The target is a DNA polymerase beta domain protein region from Cyanophyceae.

Target sequence: MNLEEKRAIVKITTQKLKEYLQDLYQDNLDRVILFGSQARGDAKFYSDIDVAIVLKNDFDFDAEIEKTSQFVADLCLDYDVLINRLFMSTGYYHTHQSALTRNLQQEGILL

Starting nanobody, numbered sequentially along the chain: DVQLVESGGGLVQPGGSLRLSCAASESIYGIKILAWYRQGPGEQRELVAVIARDGATVYADSVKGRFTISRDNAKNMVYLLMSNLRPEDTAVYYCNRVSYPPWGQGTQVTVSS

All structures and binding changes described here are computed predictions, and none has been confirmed by measurement.

The first variant carries Asp54→Phe in the binder's CDR2, where the aspartate forms a salt bridge with target Lys16. The substitution is worth a look, because it is predicted to impair binding severely. No reliable binding arrangement emerges, plausibly because a neutral ring cannot pair with the lysine's positive charge. The starting design remains the incumbent, the best so far and the basis for the next variant.

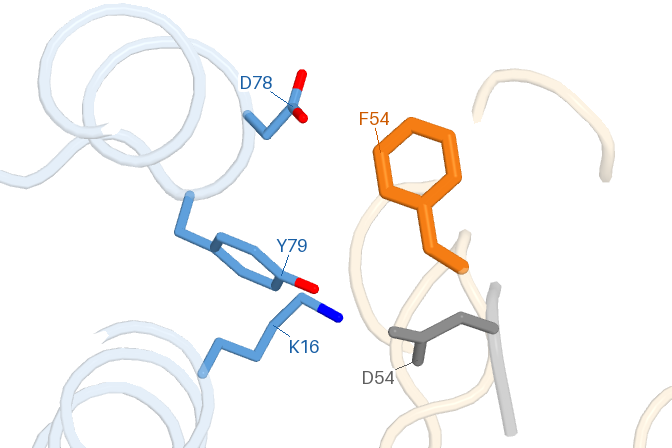
Asp54→Phe beside target Lys16, Asp78 and Tyr79, with the old side chain gray, the new one orange and target residues blue. Each close-up shows one of several predicted models, with close polar atoms joined by dashes; the description keeps to bonds found in a majority of the models.

Val98→Lys changes a CDR3 residue that rests against target Glu5. The variant is predicted to bind far less strongly than the incumbent. Its placement on the target is uncertain. Lysine might seem a natural partner for glutamate, but its long, charged side chain may not fit here.

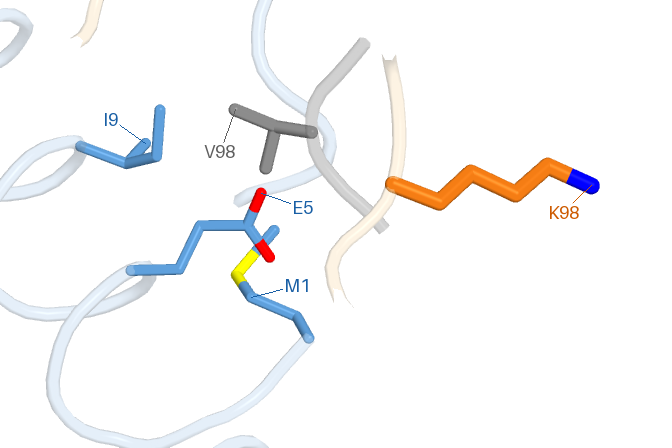
Val98→Lys with target Met1, Glu5 and Ile9.

Tyr29→Ser removes a CDR1 ring that has no lasting contact with the target. What it does, basically, is leave predicted binding about as it was. Serine does not engage the target either, which suggests that the position lies outside the interface. The incumbent stays.

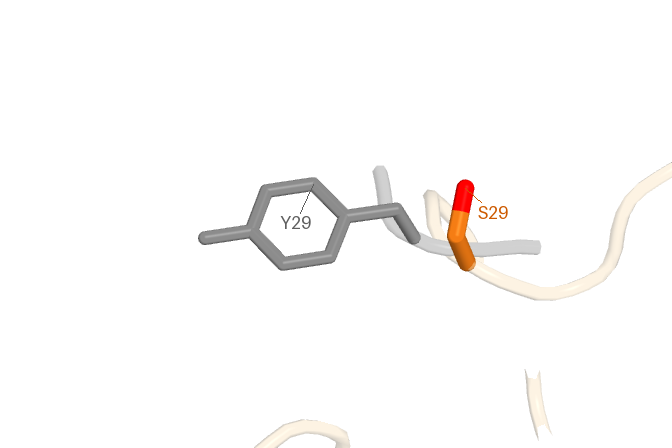
Tyr29→Ser, with no target residue near enough to draw.

Asp54→Leu replaces the partner of target Lys16 with a nonpolar side chain of similar shape. The substitution sharply impairs predicted binding. No dependable complex is found, so shape without charge seems insufficient.

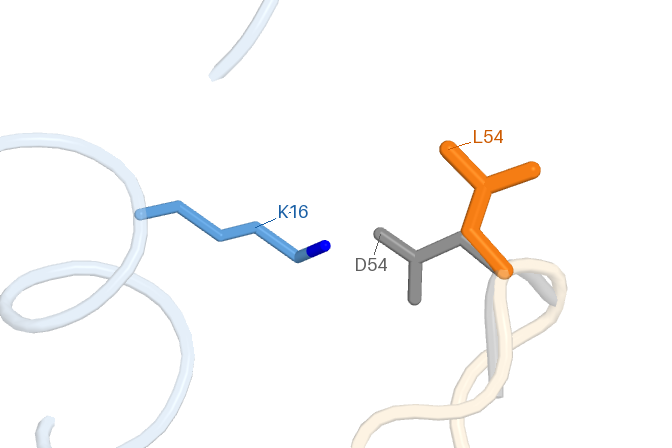
Asp54→Leu, overlaid on the earlier design's pose, beside target Lys16.

Asp54→Gly removes the side chain that reaches target Lys16 altogether. This variant is expected to bind much less strongly than the incumbent. It too cannot be placed with confidence. Since glycine adds no bulk, the lost carboxylate is a likelier common cause than crowding.

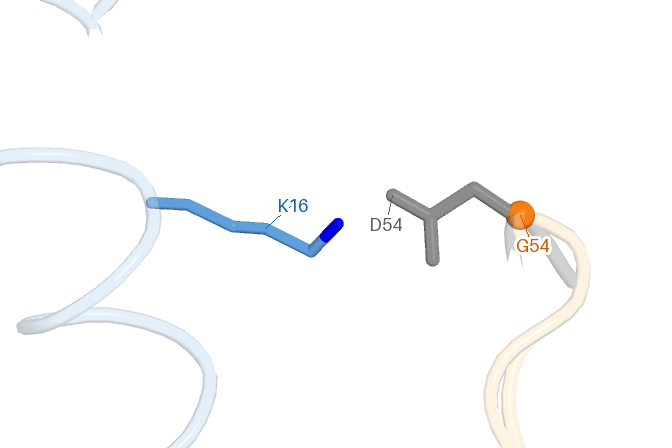
Asp54→Gly, overlaid on the earlier design's pose, beside target Lys16.

Val50→Lys alters a CDR2 residue lying against target Ala8. What it does is greatly reduce predicted binding. The variant has no well-defined position on the target, perhaps because burying a charge against a nonpolar part of the helix is costly.

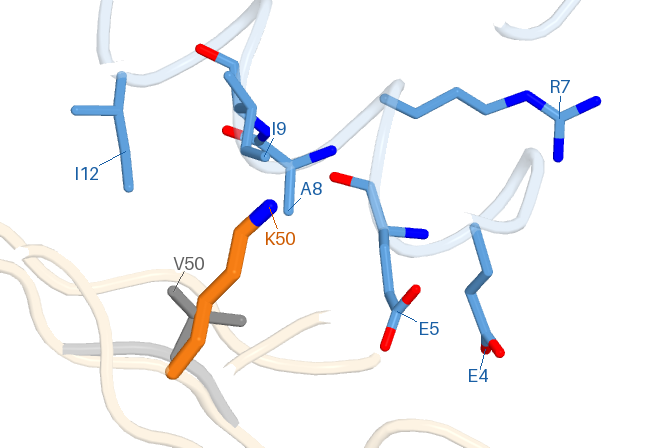
Val50→Lys, overlaid on the earlier design's pose, near target Glu5, Ala8, Ile9 and Ile12.

Val58→Asn puts an amide in CDR2 where valine touches target Ala8, Lys11 and Ile12. It deserves a look, because it improves predicted binding, and the variant becomes the incumbent. Asparagine keeps the same neighbors. Elsewhere, binder Lys32 leaves target Asp78 for a salt bridge with target Asp80 and a hydrogen bond to the backbone of target Leu77, while binder Ala52 meets target Tyr79. The local contacts do not explain the gain, which may reflect a small shift in how the binder sits.

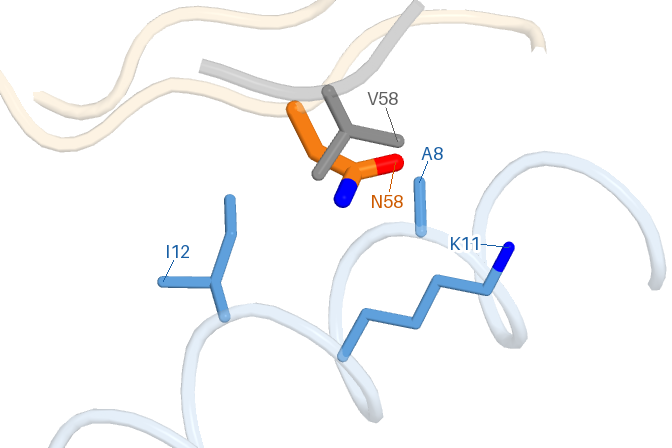
Val58→Asn with target Ala8, Lys11 and Ile12.

Val98→Thr/Ser99→Arg changes adjacent CDR3 residues. In the incumbent, the valine touches target Met1 and Glu5, and the serine lies against that methionine and hydrogen-bonds to its backbone. The variant is predicted to bind far less strongly. Threonine retains only target Glu5, and arginine trades the methionine for a salt bridge with target Asp80. Releasing the target's N-terminus may cost more than the new charge pair returns, though neither substitution can be blamed alone.

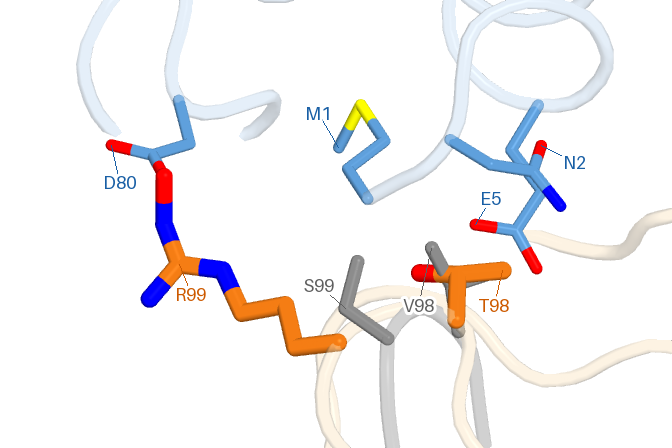
Val98→Thr/Ser99→Arg with target Met1, Asn2, Glu5 and Asp80.

Asp54→Asn/Asn58→Ala alters the aspartate, which now bonds to target Tyr79 as well as Lys16, and the asparagine beside target Ala8, Lys11 and Ile12. What the pair does is cut predicted binding steeply. No trustworthy arrangement results. Losing the charge at binder position 54 would fit the earlier variants, but the alanine may contribute too.

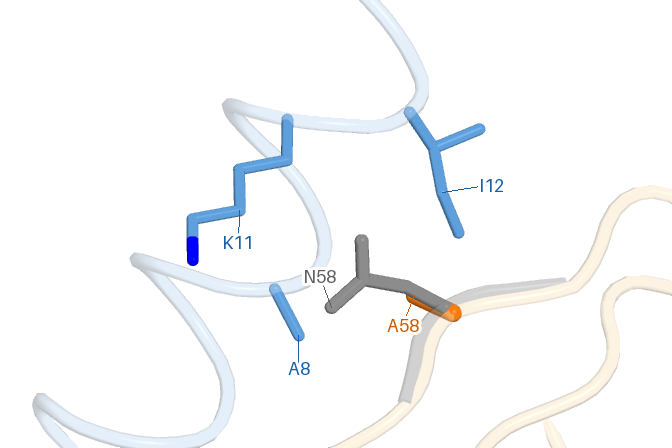
Asn58→Ala, overlaid on the earlier design's pose, with target Ala8, Lys11 and Ile12.

Asp54→Val puts a branched hydrocarbon in place of the link to target Lys16 and Tyr79. It heavily impairs modelled binding. The complex is again poorly defined, presumably because valine offers neither a salt bridge nor a side-chain hydrogen bond.

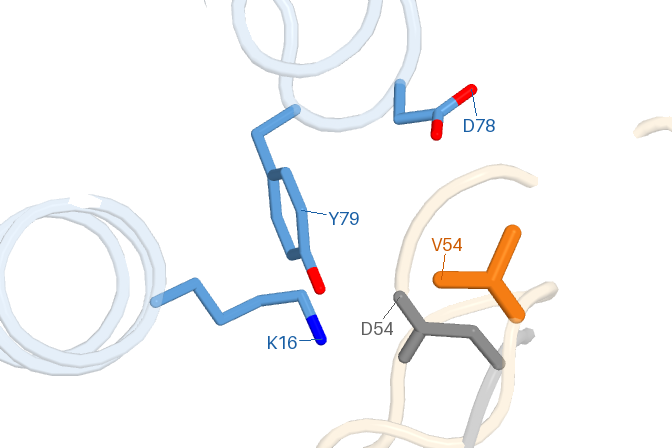
Asp54→Val with target Lys16, Asp78 and Tyr79.

Val50→Leu/Val98→Tyr enlarges two binder residues, the first touching target Ala8 and the second target Met1 and Glu5. The variant is computed to bind much less strongly than the incumbent. Both new side chains keep those partners and also reach target Ile9, but binder Asn58 loses target Lys11, and binder Ser99 loses its hydrogen bond to target Met1. Extra bulk at either site may push neighboring contacts apart.

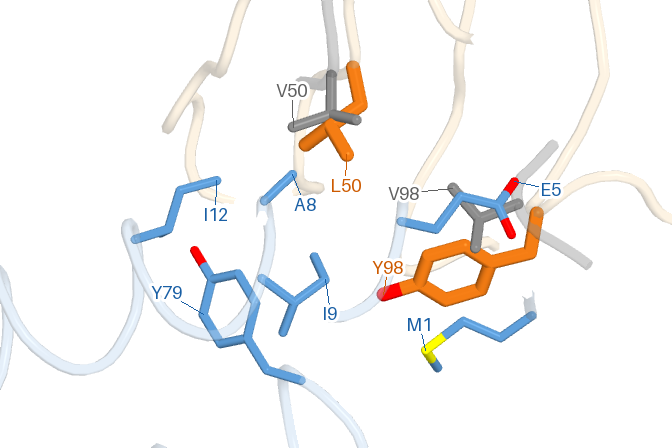
Val50→Leu/Val98→Tyr near target Met1, Glu5, Ala8 and Ile9.

Tyr29→Ala/Ile33→Phe changes CDR1, where the tyrosine has no steady partner and the isoleucine sits against target Ile9 and Tyr79. What the pair does, basically, is boost predicted binding, and both substitutions join Asn58 in the incumbent. Alanine stays clear of the target, and phenylalanine keeps the isoleucine's partners. Binder Asp54 now also presses against target Tyr79, while binder Val50 parts from target Ala8. The ring may fill this hydrophobic patch better, although the variant does not separate the two substitutions.

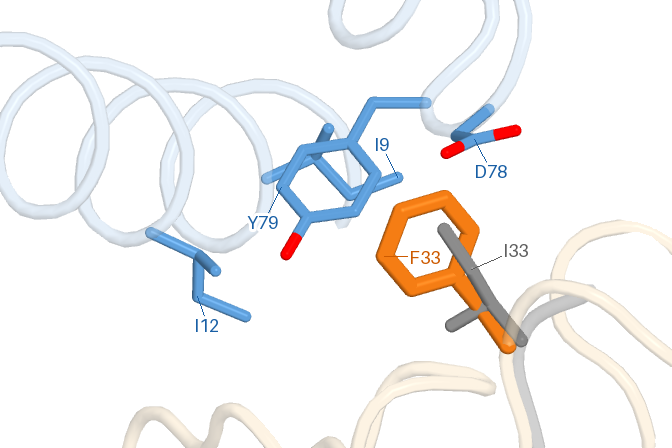
Ile33→Phe with target Ile9, Ile12, Asp78 and Tyr79.

Val98→Ser shrinks the CDR3 residue next to target Met1 and Glu5. It is worth a look, because it hardly moves predicted binding, and the incumbent keeps valine. Serine gives up target Glu5 but forms a backbone-to-backbone hydrogen bond with target Met1, while binder Ser99 switches its hydrogen bonding from target Met1 to Glu5. Gains and losses seem to cancel.

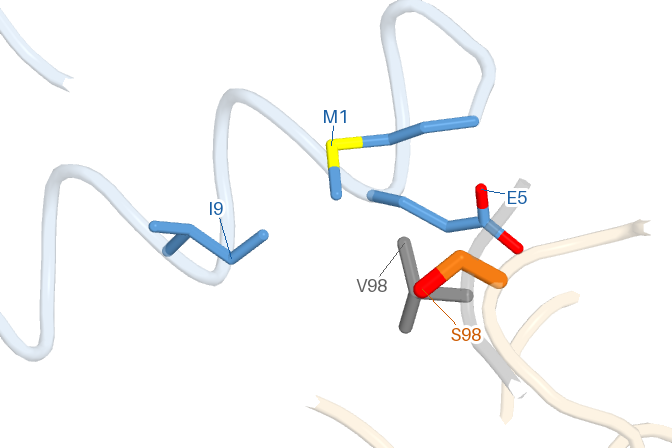
Val98→Ser with target Met1, Glu5 and Ile9.

Phe33→Leu removes the binder's ring from target Ile9 and Tyr79. The variant is predicted to bind less strongly than the incumbent. Leucine reaches the same residues, but binder Asp54 no longer presses against target Tyr79. This single substitution supports the idea that the larger, flat ring suits the patch.

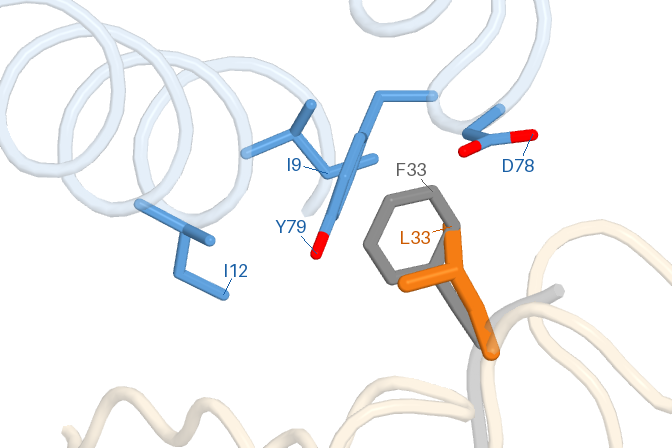
Phe33→Leu with target Ile9, Ile12, Asp78 and Tyr79.

Thr57→Ser takes a methyl group from a CDR2 residue that only grazes target Ile12. What it does is leave expected binding essentially unchanged, and it is not carried forward. Serine's contact is just as faint, so the methyl probably contributes little.

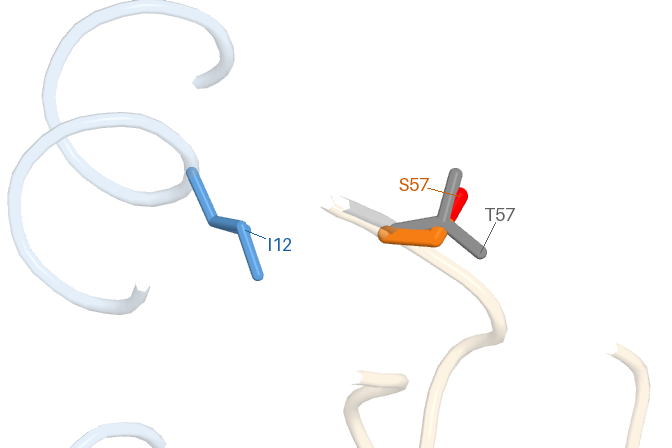
Thr57→Ser beside target Ile12.

Ser99→Tyr places an aromatic ring in CDR3, where serine touches target Met1 and hydrogen-bonds to its backbone. The substitution merits a look, because it improves predicted binding, and it enters the incumbent. Tyrosine spreads across target Asn2, Glu5, Ile9 and Phe45, and its backbone hydrogen-bonds to that glutamate. Binder framework residues Tyr37 and Arg45 take up contact with target Met1, and binder Glu46 no longer sits close to the like charge of target Glu4. Broader packing and reduced repulsion could both help.

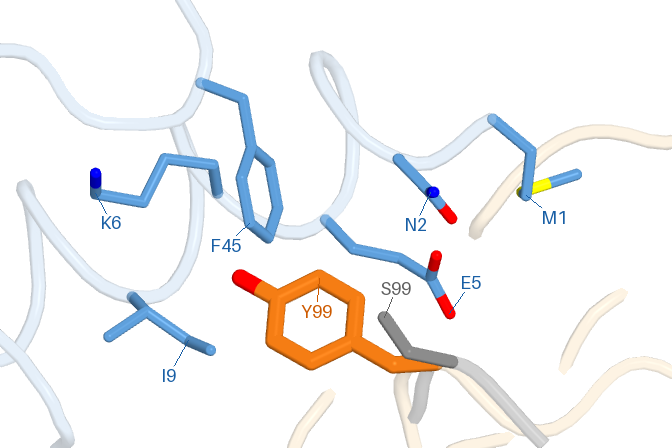
Ser99→Tyr near target Met1, Asn2, Glu5, Ile9 and Phe45.

The best design overall carries Tyr29→Ala/Ile33→Phe/Val58→Asn/Ser99→Tyr. It is predicted to bind far more strongly than the starting nanobody, and its interface is modelled with confidence.

Final sequence: DVQLVESGGGLVQPGGSLRLSCAASESIAGIKFLAWYRQGPGEQRELVAVIARDGATNYADSVKGRFTISRDNAKNMVYLLMSNLRPEDTAVYYCNRVYYPPWGQGTQVTVSS

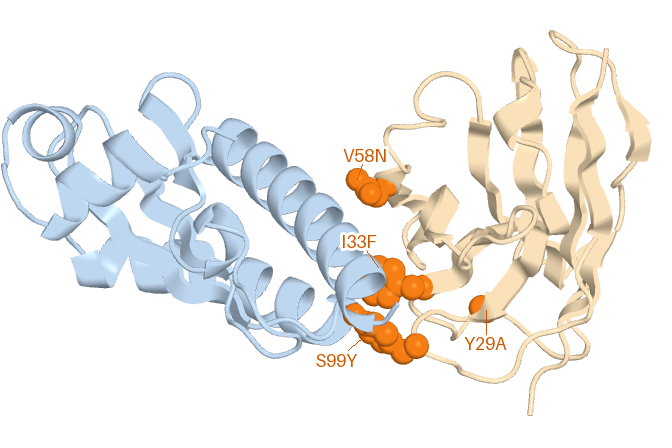
The final complex, with the target pale blue, the binder pale orange and the side chains that differ from the start as orange spheres.

The predictions favor a binder that follows the target's N-terminal helix and also engages the region around target Tyr79. Binder position 54 calls for aspartate, paired with target Lys16 and Tyr79, since every variant lacking it fares far worse. Aromatic rings are favored at binder position 33, with phenylalanine against target Ile9 and Tyr79, and at position 99, with tyrosine reaching from the helix to target Phe45. Asparagine is preferred to valine at binder position 58. Support comes from contacts left untested: binder Tyr37 and Leu47 hydrogen-bond to target Glu5 and Glu4, and binder Lys32 and Arg53 pair with target Asp80 and Asp78.

Binder positions 50 and 98 appear best kept compact and uncharged, with valine at both and serine tolerated at 98, while positions 29 and 57 seem to matter little. The predictions argue against lysine at 50 or 98, against enlarging both together, and against combining threonine at 98 with arginine at 99, despite the salt bridge that this adds.